# Side-chain requirements of a minibinder for a DUF1934 domain-containing protein

The target was a DUF1934 domain-containing protein, or possibly a single domain of it. Its binding site lay mainly on β-strands and combined hydrophobic and aromatic side chains with polar and charged ones, some in adjoining loops.

Target sequence: MENIKIKLTSKITQEDQSATFSRTGFGTIEQLDNGFRVNYQEENKNGNVPVKLLIKPKELVMQRGKIEDNDYTMMKFEPGEKKNCRIIAHSKIMDLTSVTNKLDFSGEIGENMQLNVEYDLFSGLYLVGNYAIKIDFYH

Starting sequence of the 69-residue minibinder: MTPSELKKKILDLYSLLEREGGSERDLQTLIRLFVRIMDVDRSDDDNDDVQRAVQDEYEEVKRRFEESR

This is the structural model for those sequences.
């Protein structure tokens, strides 16, 4: 289990309007039999938010926040598959679908590592947005 | 208005439209706006222009619904 710093950057496009977002954090990375488990605290003006990543060769699960706080997001990604995602906010549950176009993870524990995921997010048949996310992990 | 306050207002309007039979277009717009403001709320960056665009679109949905009642 190794300590890491995290920089997440994203470009999000809705109806041809793009915006770039960034956030930072700190946590740990752990090698599993077939992937990595990351637990980090995402720095936020209103306090830190826990984030969990399960990274596998062809799968990514991201969980942000806590259900008991009514601030929780679970995102699943698998190239070539439609995956269910769930957002819980203010006692409302919103189920969305990810369609993953790219999922790449590079580097080794003890080195700088990078995760890239590109996906479309849908509510039913309605396109919510196109996402390109890069996560840099620094030792 | 903070991104967190705008987020709450969008969810409240969504719940109202859902209960009162708002149009599917307006419900889908609010979902898109909610996701956008959530990304603003999570960011370290200054996104005042994105937030203002979200707020403007929220007010337009609210106005349309209030006029249809």
């Amino acid at each position: 289990m190794e300590n890491i710093k995290i920089k997440l950057t994203s470009k999000i496009t809705q109806e041809d309007q793009s915006a770039t977002f960034s956030r930072t954090g700190f946590g740990t990375i752990e090698q599993l039999d077939n992937g990595f488990r990351v637990n980090y605290q995402e720095e936020n003006k209103n306090g830190n938010v826990p984030v969990k990543l399960l990274i596998k060769p062809k799968e990514l699960v991201m969980q942000r926040g806590k259900i008991e706080d009514n601030d929780y997001t679970m995102m699943k990604f698998e190239p070539g598959e439609k995956k269910n995602c769930r957002i819980i906010a203010h006692s409302k549950i919103m189920d969305l679908t990810s369609v993953t176009n790219k999922l790449d993870f590079s580097g080794e524990i003890g080195e700088n590592m990078q995760l890239n995921v590109e996906y479309d997010l849908f509510s039913g048949l309605y396109l919510v947005g196109n996402y390109a996310i890069k996560i840099d992990f620094y030792h | 208005m903070t991104p967190s306050e705008l987020k709450k207002k969008i969810l409240d309007l969504y719940s109202l439209l859902e209960r009162e039979g708002g149009s599917e277009r307006d419900l889908q717009t609010l979902i898109r706006l909610f996701v956008r403001i959530m990304d603003v709320d999570r960011s370290d960056d200054d996104n005042d222009d994105v937030q203002r665009a979200v707020q403007d679109e929220y007010e337009e949905v609210k106005r349309r619904f209030e006029e249809s009642r």

The binder's first helix met target A89, H90 and K92, its second helix crossed the strands, and the following loop ran beside target F21 and S22. All structures and binding effects described here were computed, not measured. Each candidate was made from, and compared with, the best design so far, termed the baseline.

## 1. K8R

Given K8R, the model expected essentially unaltered binding. K8, in the binder's first helix, rested against target H90, whereas arginine kept the positive charge but only grazed that residue. The starting design remained the baseline.

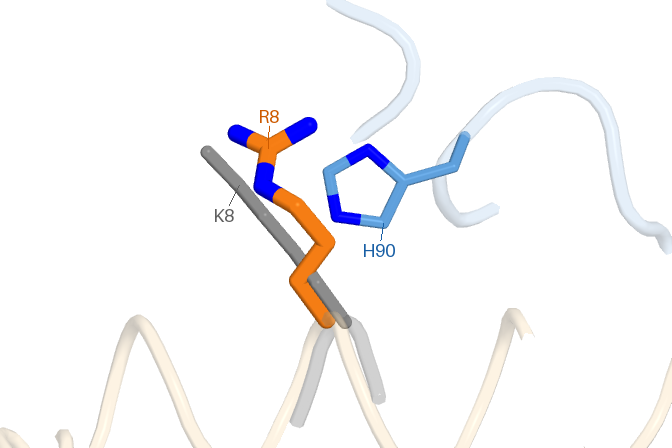
K8R beside target H90, with the old side chain in gray, the new one in orange and target residues in blue. These views use one predicted model apiece and draw its polar contacts as dashes; a bond that most other predictions lack is treated as absent in the text.

## 2. R36L

When R36L was applied, binding was predicted to strengthen. In the second helix, arginine had hydrogen-bonded to the backbone of target I12 and Q17 and touched Q14. Leucine gave up those bonds, kept Q14 and reached target F21. A nonpolar side chain plausibly suited this aromatic neighbour and cost less to bury than a charge, although contacts also shifted elsewhere. R36L was carried forward.

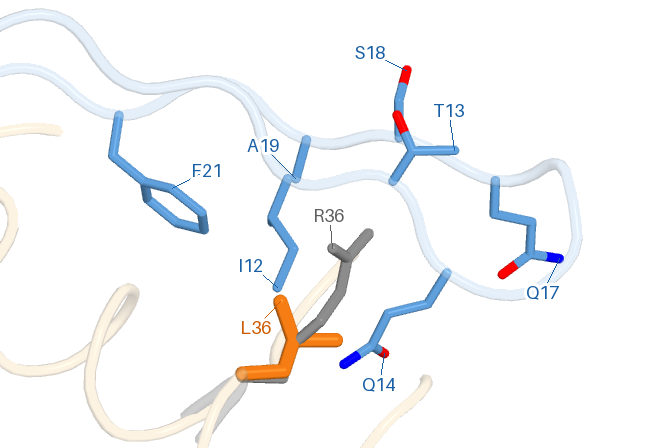
R36L with target I12, Q14, Q17 and F21.

## 3. R42Q

With R42Q, the binder appeared in the model to bind just as tightly. Binder R42, at the end of the second helix, hydrogen-bonded to target T73 but lay near the like charges of R23 and R64. Glutamine removed that repulsion and bonded to R23 instead of T73, perhaps an even exchange. The baseline stood.

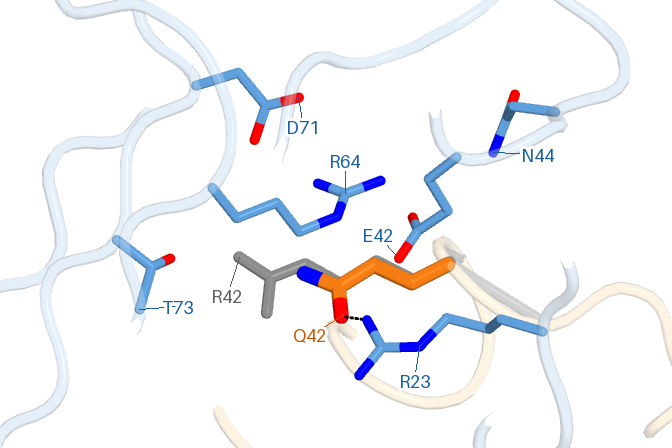
R42Q among target R23, R64 and T73.

## 4. R32T

Given R32T, the model expected diminished binding. Binder R32, in the second helix, formed a salt bridge with target E15 and hydrogen-bonded to Q14 through both backbone and side chain. Threonine lost these interactions and only brushed target Q14, Y126 and V128, suggesting that its short, branched side chain fitted poorly. It was not retained.

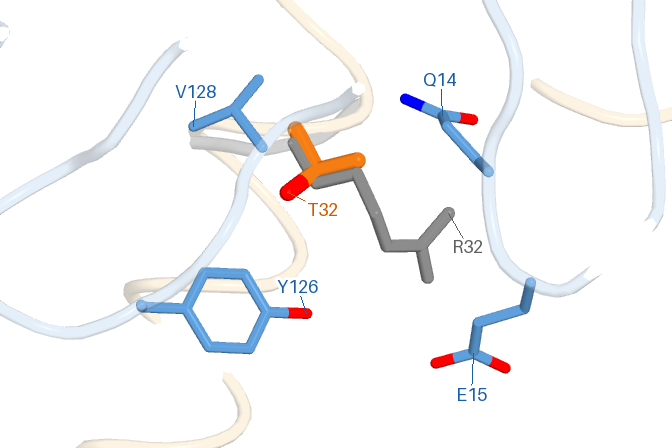
R32T with target Q14, E15, Y126 and V128.

## 5. V35H and L36M

When V35H and L36M were applied, predicted binding persisted about unchanged. In the second helix, histidine kept valine's contacts with target L121 and V128 but lost Y131. Methionine, nonpolar like leucine, preserved contact with target Q14 and F21 and added I12. The individual effects were not separated, and neither mutation was kept.

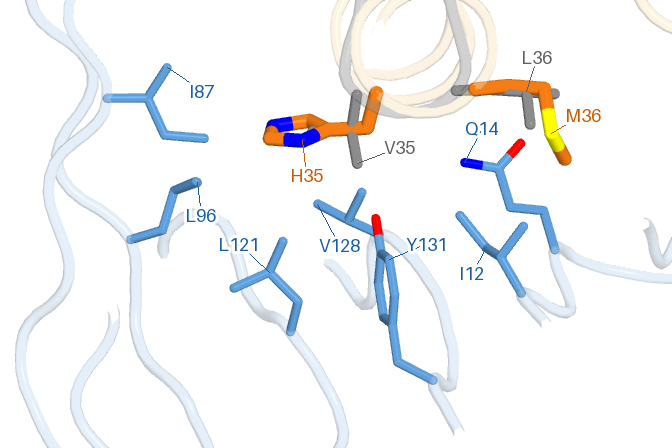
V35H and L36M with target I12, Q14, L121, V128 and Y131.

## 6. N47H

With N47H, the modelled binder held the target about as tightly as before. Both asparagine and histidine lay against target F21 from the binder's loop. Binder D46 gained a salt bridge with target K45, while hydrogen bonds to target S123 and Q14 were lost elsewhere. The baseline did not change.

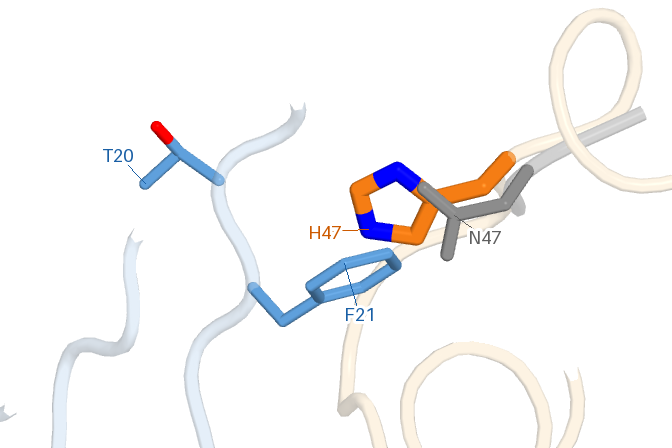
N47H beside target T20 and F21.

## 7. S43A

Given S43A, the expected binding was much the same. Alanine preserved this loop position's contact with target F21, so the serine hydroxyl seemed dispensable, although nearby binder D45 lost a hydrogen bond to target S22. The baseline still carried R36L alone.

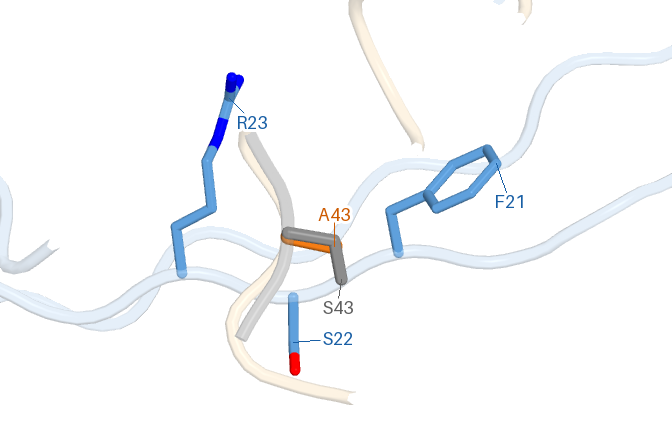
S43A beside target F21, S22 and R23.

## 8. V35Y and R42W

When V35Y and R42W were applied, the interaction was predicted to weaken. Tyrosine reached target I87 and L96 but left Y131. Tryptophan lay against target R23, R64 and T73 without arginine's hydrogen bond. Binder Q28 and R32 also lost bonds to target S123 and Q14, respectively. The added bulk may have unsettled the helix, but neither mutation was isolated, and both were discarded.

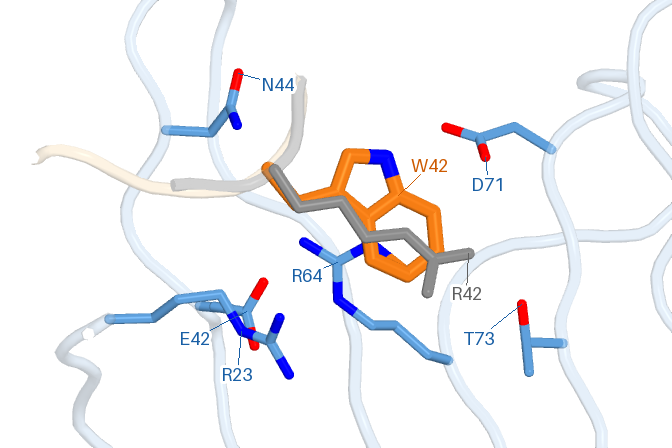
R42W among target R23, R64 and T73.

## 9. R32Y

With R32Y, the binder was predicted to bind far less tightly. Tyrosine still touched target Q14, but the hydrogen bonds to that residue and the salt bridge with E15 disappeared. A rigid ring apparently could not reproduce the polar fit that flexible arginine allowed. The baseline kept R32.

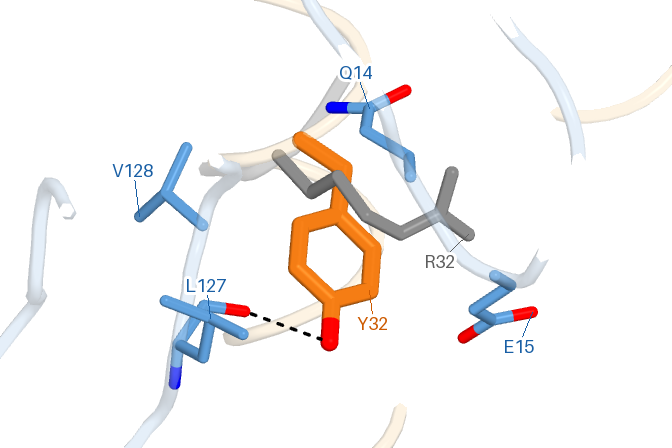
R32Y with target Q14, E15 and V128.

## 10. S43A and N47H

Given S43A and N47H together, the model expected improved binding. Both loop positions stayed against target F21. Elsewhere, binder D44 gained a hydrogen bond to target S22, binder S15 bonded to K92, and binder R32 met Y126, while other contacts with K92 and Y126 lapsed. Neither mutation had helped alone, so they may have settled the loop jointly, though their own contacts did not explain the gain. Both joined R36L in the new baseline.

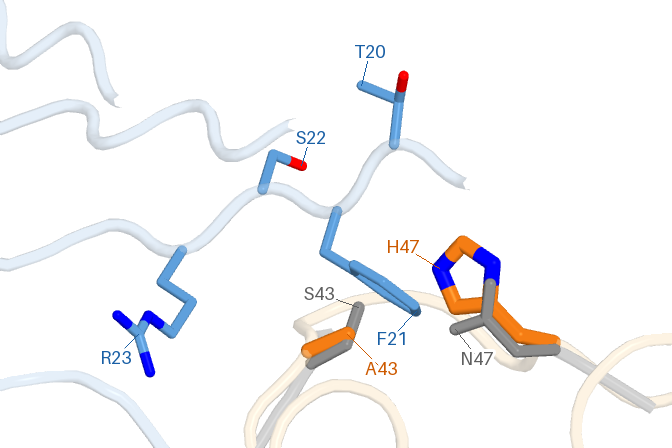
S43A and N47H along target T20, F21, S22 and R23.

## 11. F34V and R42W

When F34V and R42W were applied, computed binding stayed about level. Binder F34, in the second helix, had covered target I87, A89 and M94, of which the smaller valine reached only M94. Tryptophan removed both the charge repulsion near target R23 and R64 and the hydrogen bond to T73. Gains and losses may have cancelled, and the pair was not adopted.

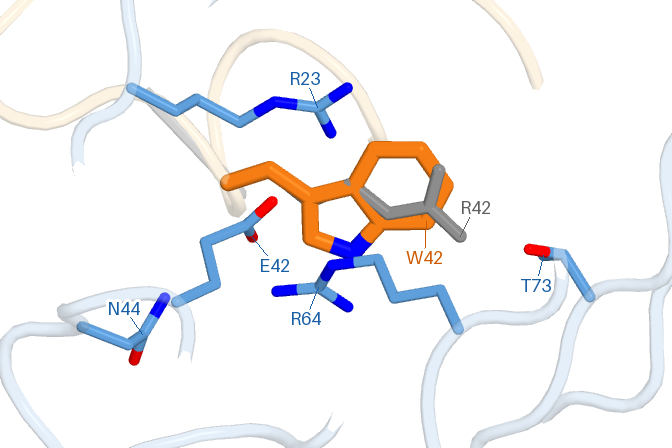
R42W with target R23, N44, R64 and T73.

## 12. R32I and A43S

With R32I and A43S, the binder appeared in the model to bind much less tightly. Isoleucine touched target V128 but lost Y126 and Q14, including the bond from its own backbone to Q14. Binder V35 also left target L121 and Y131. Serine kept contact with target F21 but undid the favorable loop pairing. The earlier results at position 32 implicated isoleucine, though both mutations could have contributed. Neither was kept.

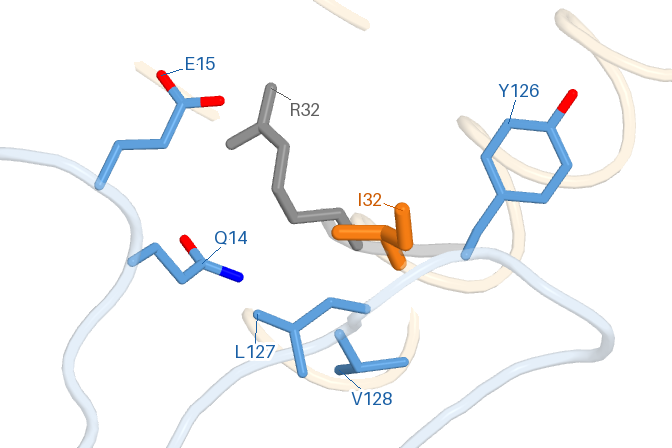
R32I with target Q14, Y126 and V128.

## 13. R42G and A43V

Given R42G and A43V, the model expected reduced binding. Glycine exchanged contacts with target R23, R64 and T73 for a backbone hydrogen bond with K45. Valine left target F21 and only skimmed S22, R23 and K45, while binder D44 lost its backbone pairing with S22. A flexible glycine beside a branched residue may have rearranged the loop. The baseline was retained.

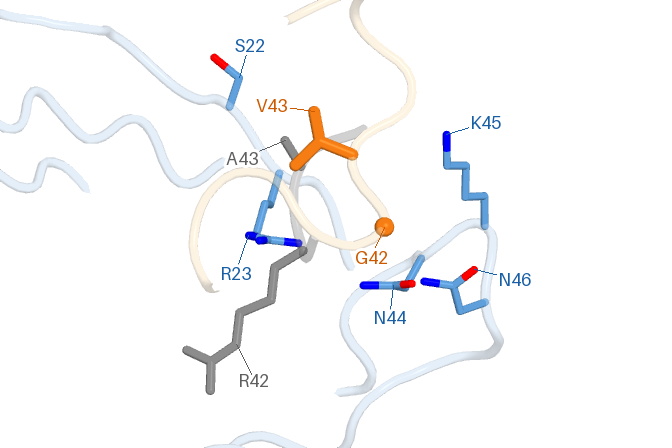
R42G and A43V near target S22, R23 and K45, with the old binder laid onto the new pose.

## 14. R32E

When R32E was applied, binding was predicted to remain about the same. Despite lying near the like charge of target E15, glutamate preserved the bond from its backbone to Q14, hydrogen-bonded to Y126 and touched V128. Positive charge therefore seemed less important here than a flexible polar side chain compatible with the Q14 bond. The baseline nevertheless kept arginine.

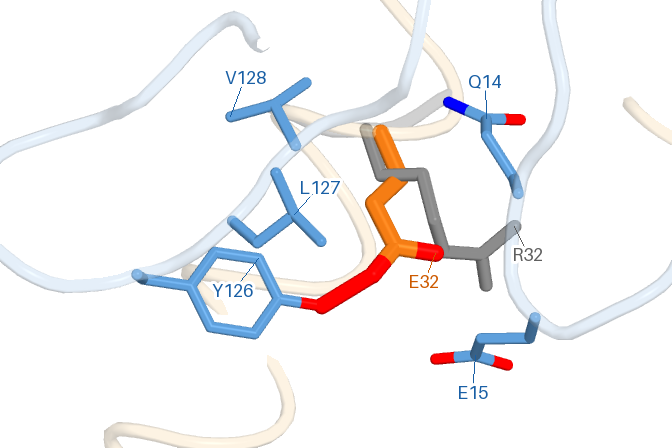
R32E with target Q14, E15, Y126 and V128.

## 15. F34I and V40A

With F34I and V40A, the modelled binder bound about equally well. Isoleucine retained target M94 but lost I87 and A89, and alanine, further along the second helix, still reached target F21. Smaller nonpolar residues were thus tolerated, possibly helped by new first-helix contacts with target H90 and K92. They were not carried forward.

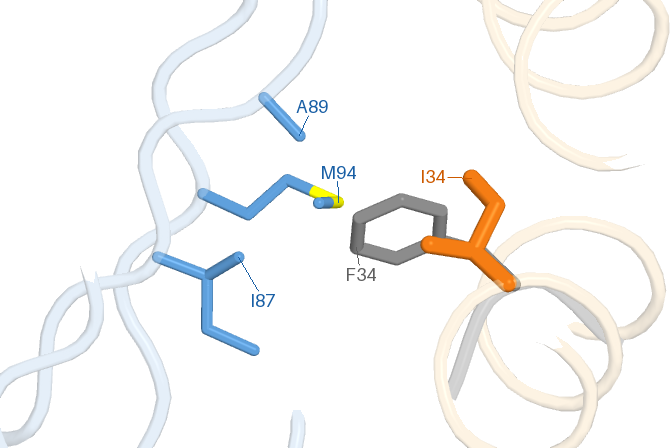
F34I beside target I87, A89 and M94.

## 16. L11N and A43L

Given L11N and A43L, the model expected greatly diminished binding. Binder L11, in the first helix, had rested on target A89 and H90. Asparagine instead bonded to the H90 backbone and touched K92. Leucine at position 43 still met target F21, but second-helix contacts with M94, Y126 and Y131 were lost. Reduced hydrophobic burial and loop crowding were both plausible causes, and the pair was rejected.

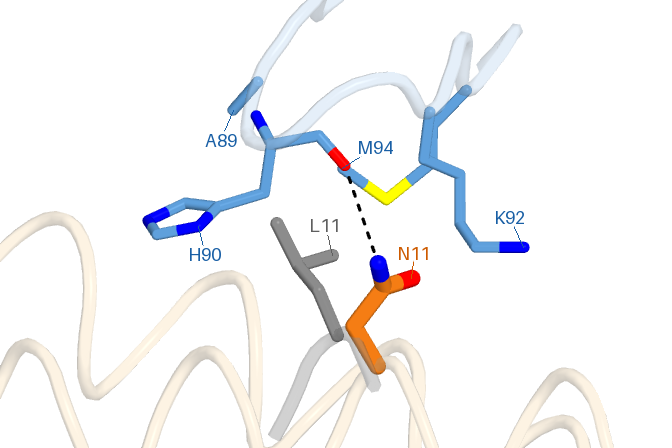
L11N with target A89, H90 and K92.

## 17. D44Q

When D44Q was applied, predicted affinity was essentially unchanged. The side chain of this loop residue moved its hydrogen bond from target S22 to T24, while its backbone stayed paired with S22. That pairing needs no particular side chain, which may explain the tolerance. The baseline stood.

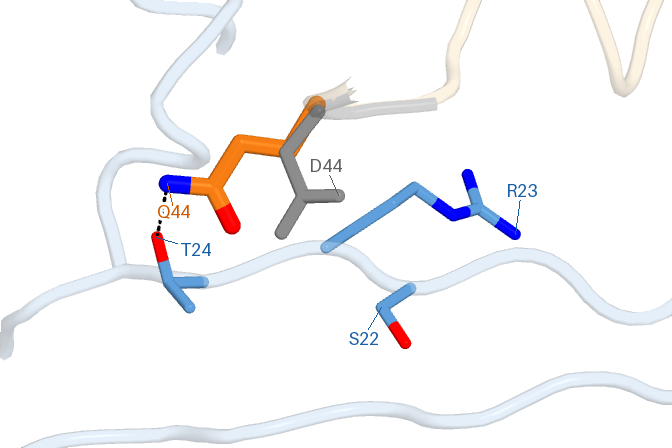
D44Q beside target S22, R23 and T24.

## 18. L11N and L36I

With L11N and L36I, the binder was predicted to bind less tightly. Asparagine touched target H90 and K92 but again lost A89. Isoleucine, which branches closer to the backbone than leucine, met target I12 in place of Q14 and F21. Either loss of nonpolar contact could have mattered, and neither mutation was adopted.

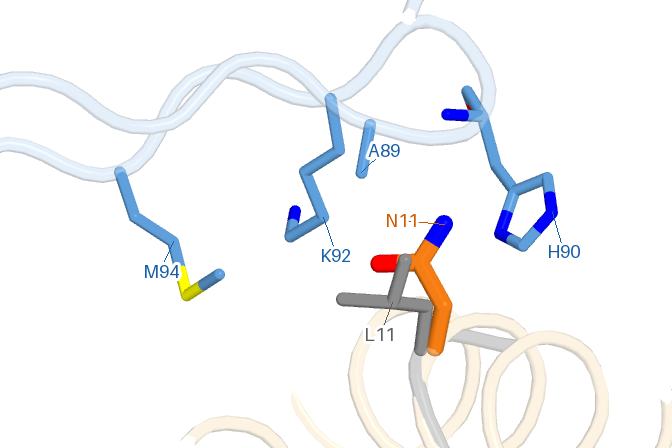
L11N near target A89, H90, K92 and M94.

## The final design and the target's preferences

The best design was candidate 10, which carried R36L, S43A and N47H. Its predicted binding was far better than that of the start, and its interface was modelled with confidence.

Final sequence: MTPSELKKKILDLYSLLEREGGSERDLQTLIRLFVLIMDVDRADDDHDDVQRAVQDEYEEVKRRFEESR

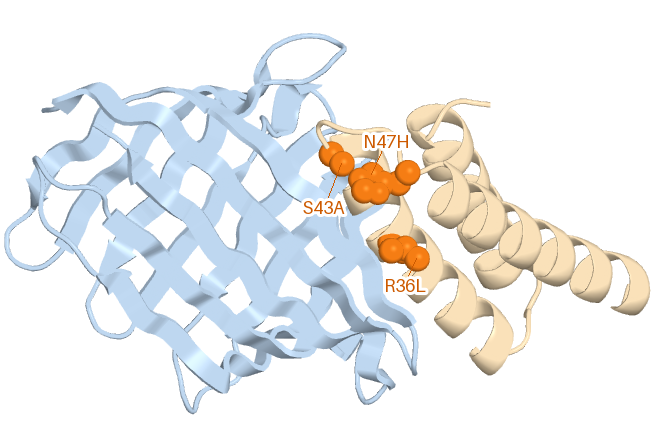
The final complex, with the target in pale blue, the binder in pale orange and side chains that differ from the start as orange spheres.

The predictions favored nonpolar contact around target F21, with leucine rather than arginine at binder position 36 and the A43 and H47 pair in the loop. They also favored a flexible polar residue at position 32, either arginine or glutamate, that preserved the bond from the binder's backbone to target Q14. Binder L11 against target A89 and H90, binder V35 against L121, V128 and Y131, and the backbone pairing of position 44 with S22 supported the interface, although the evidence for their importance came from combined mutations.

The clearest choices to avoid were β-branched or aromatic residues at position 32. Asparagine at 11, tyrosine at 35, isoleucine at 36, glycine at 42, and valine or leucine at 43 all occurred in candidates predicted to be weaker, but only alongside another mutation. Positions 8, 34, 40 and 44 accepted the substitutions tried, and removing the positive charge at 42 brought no predicted gain despite the neighbouring target arginines.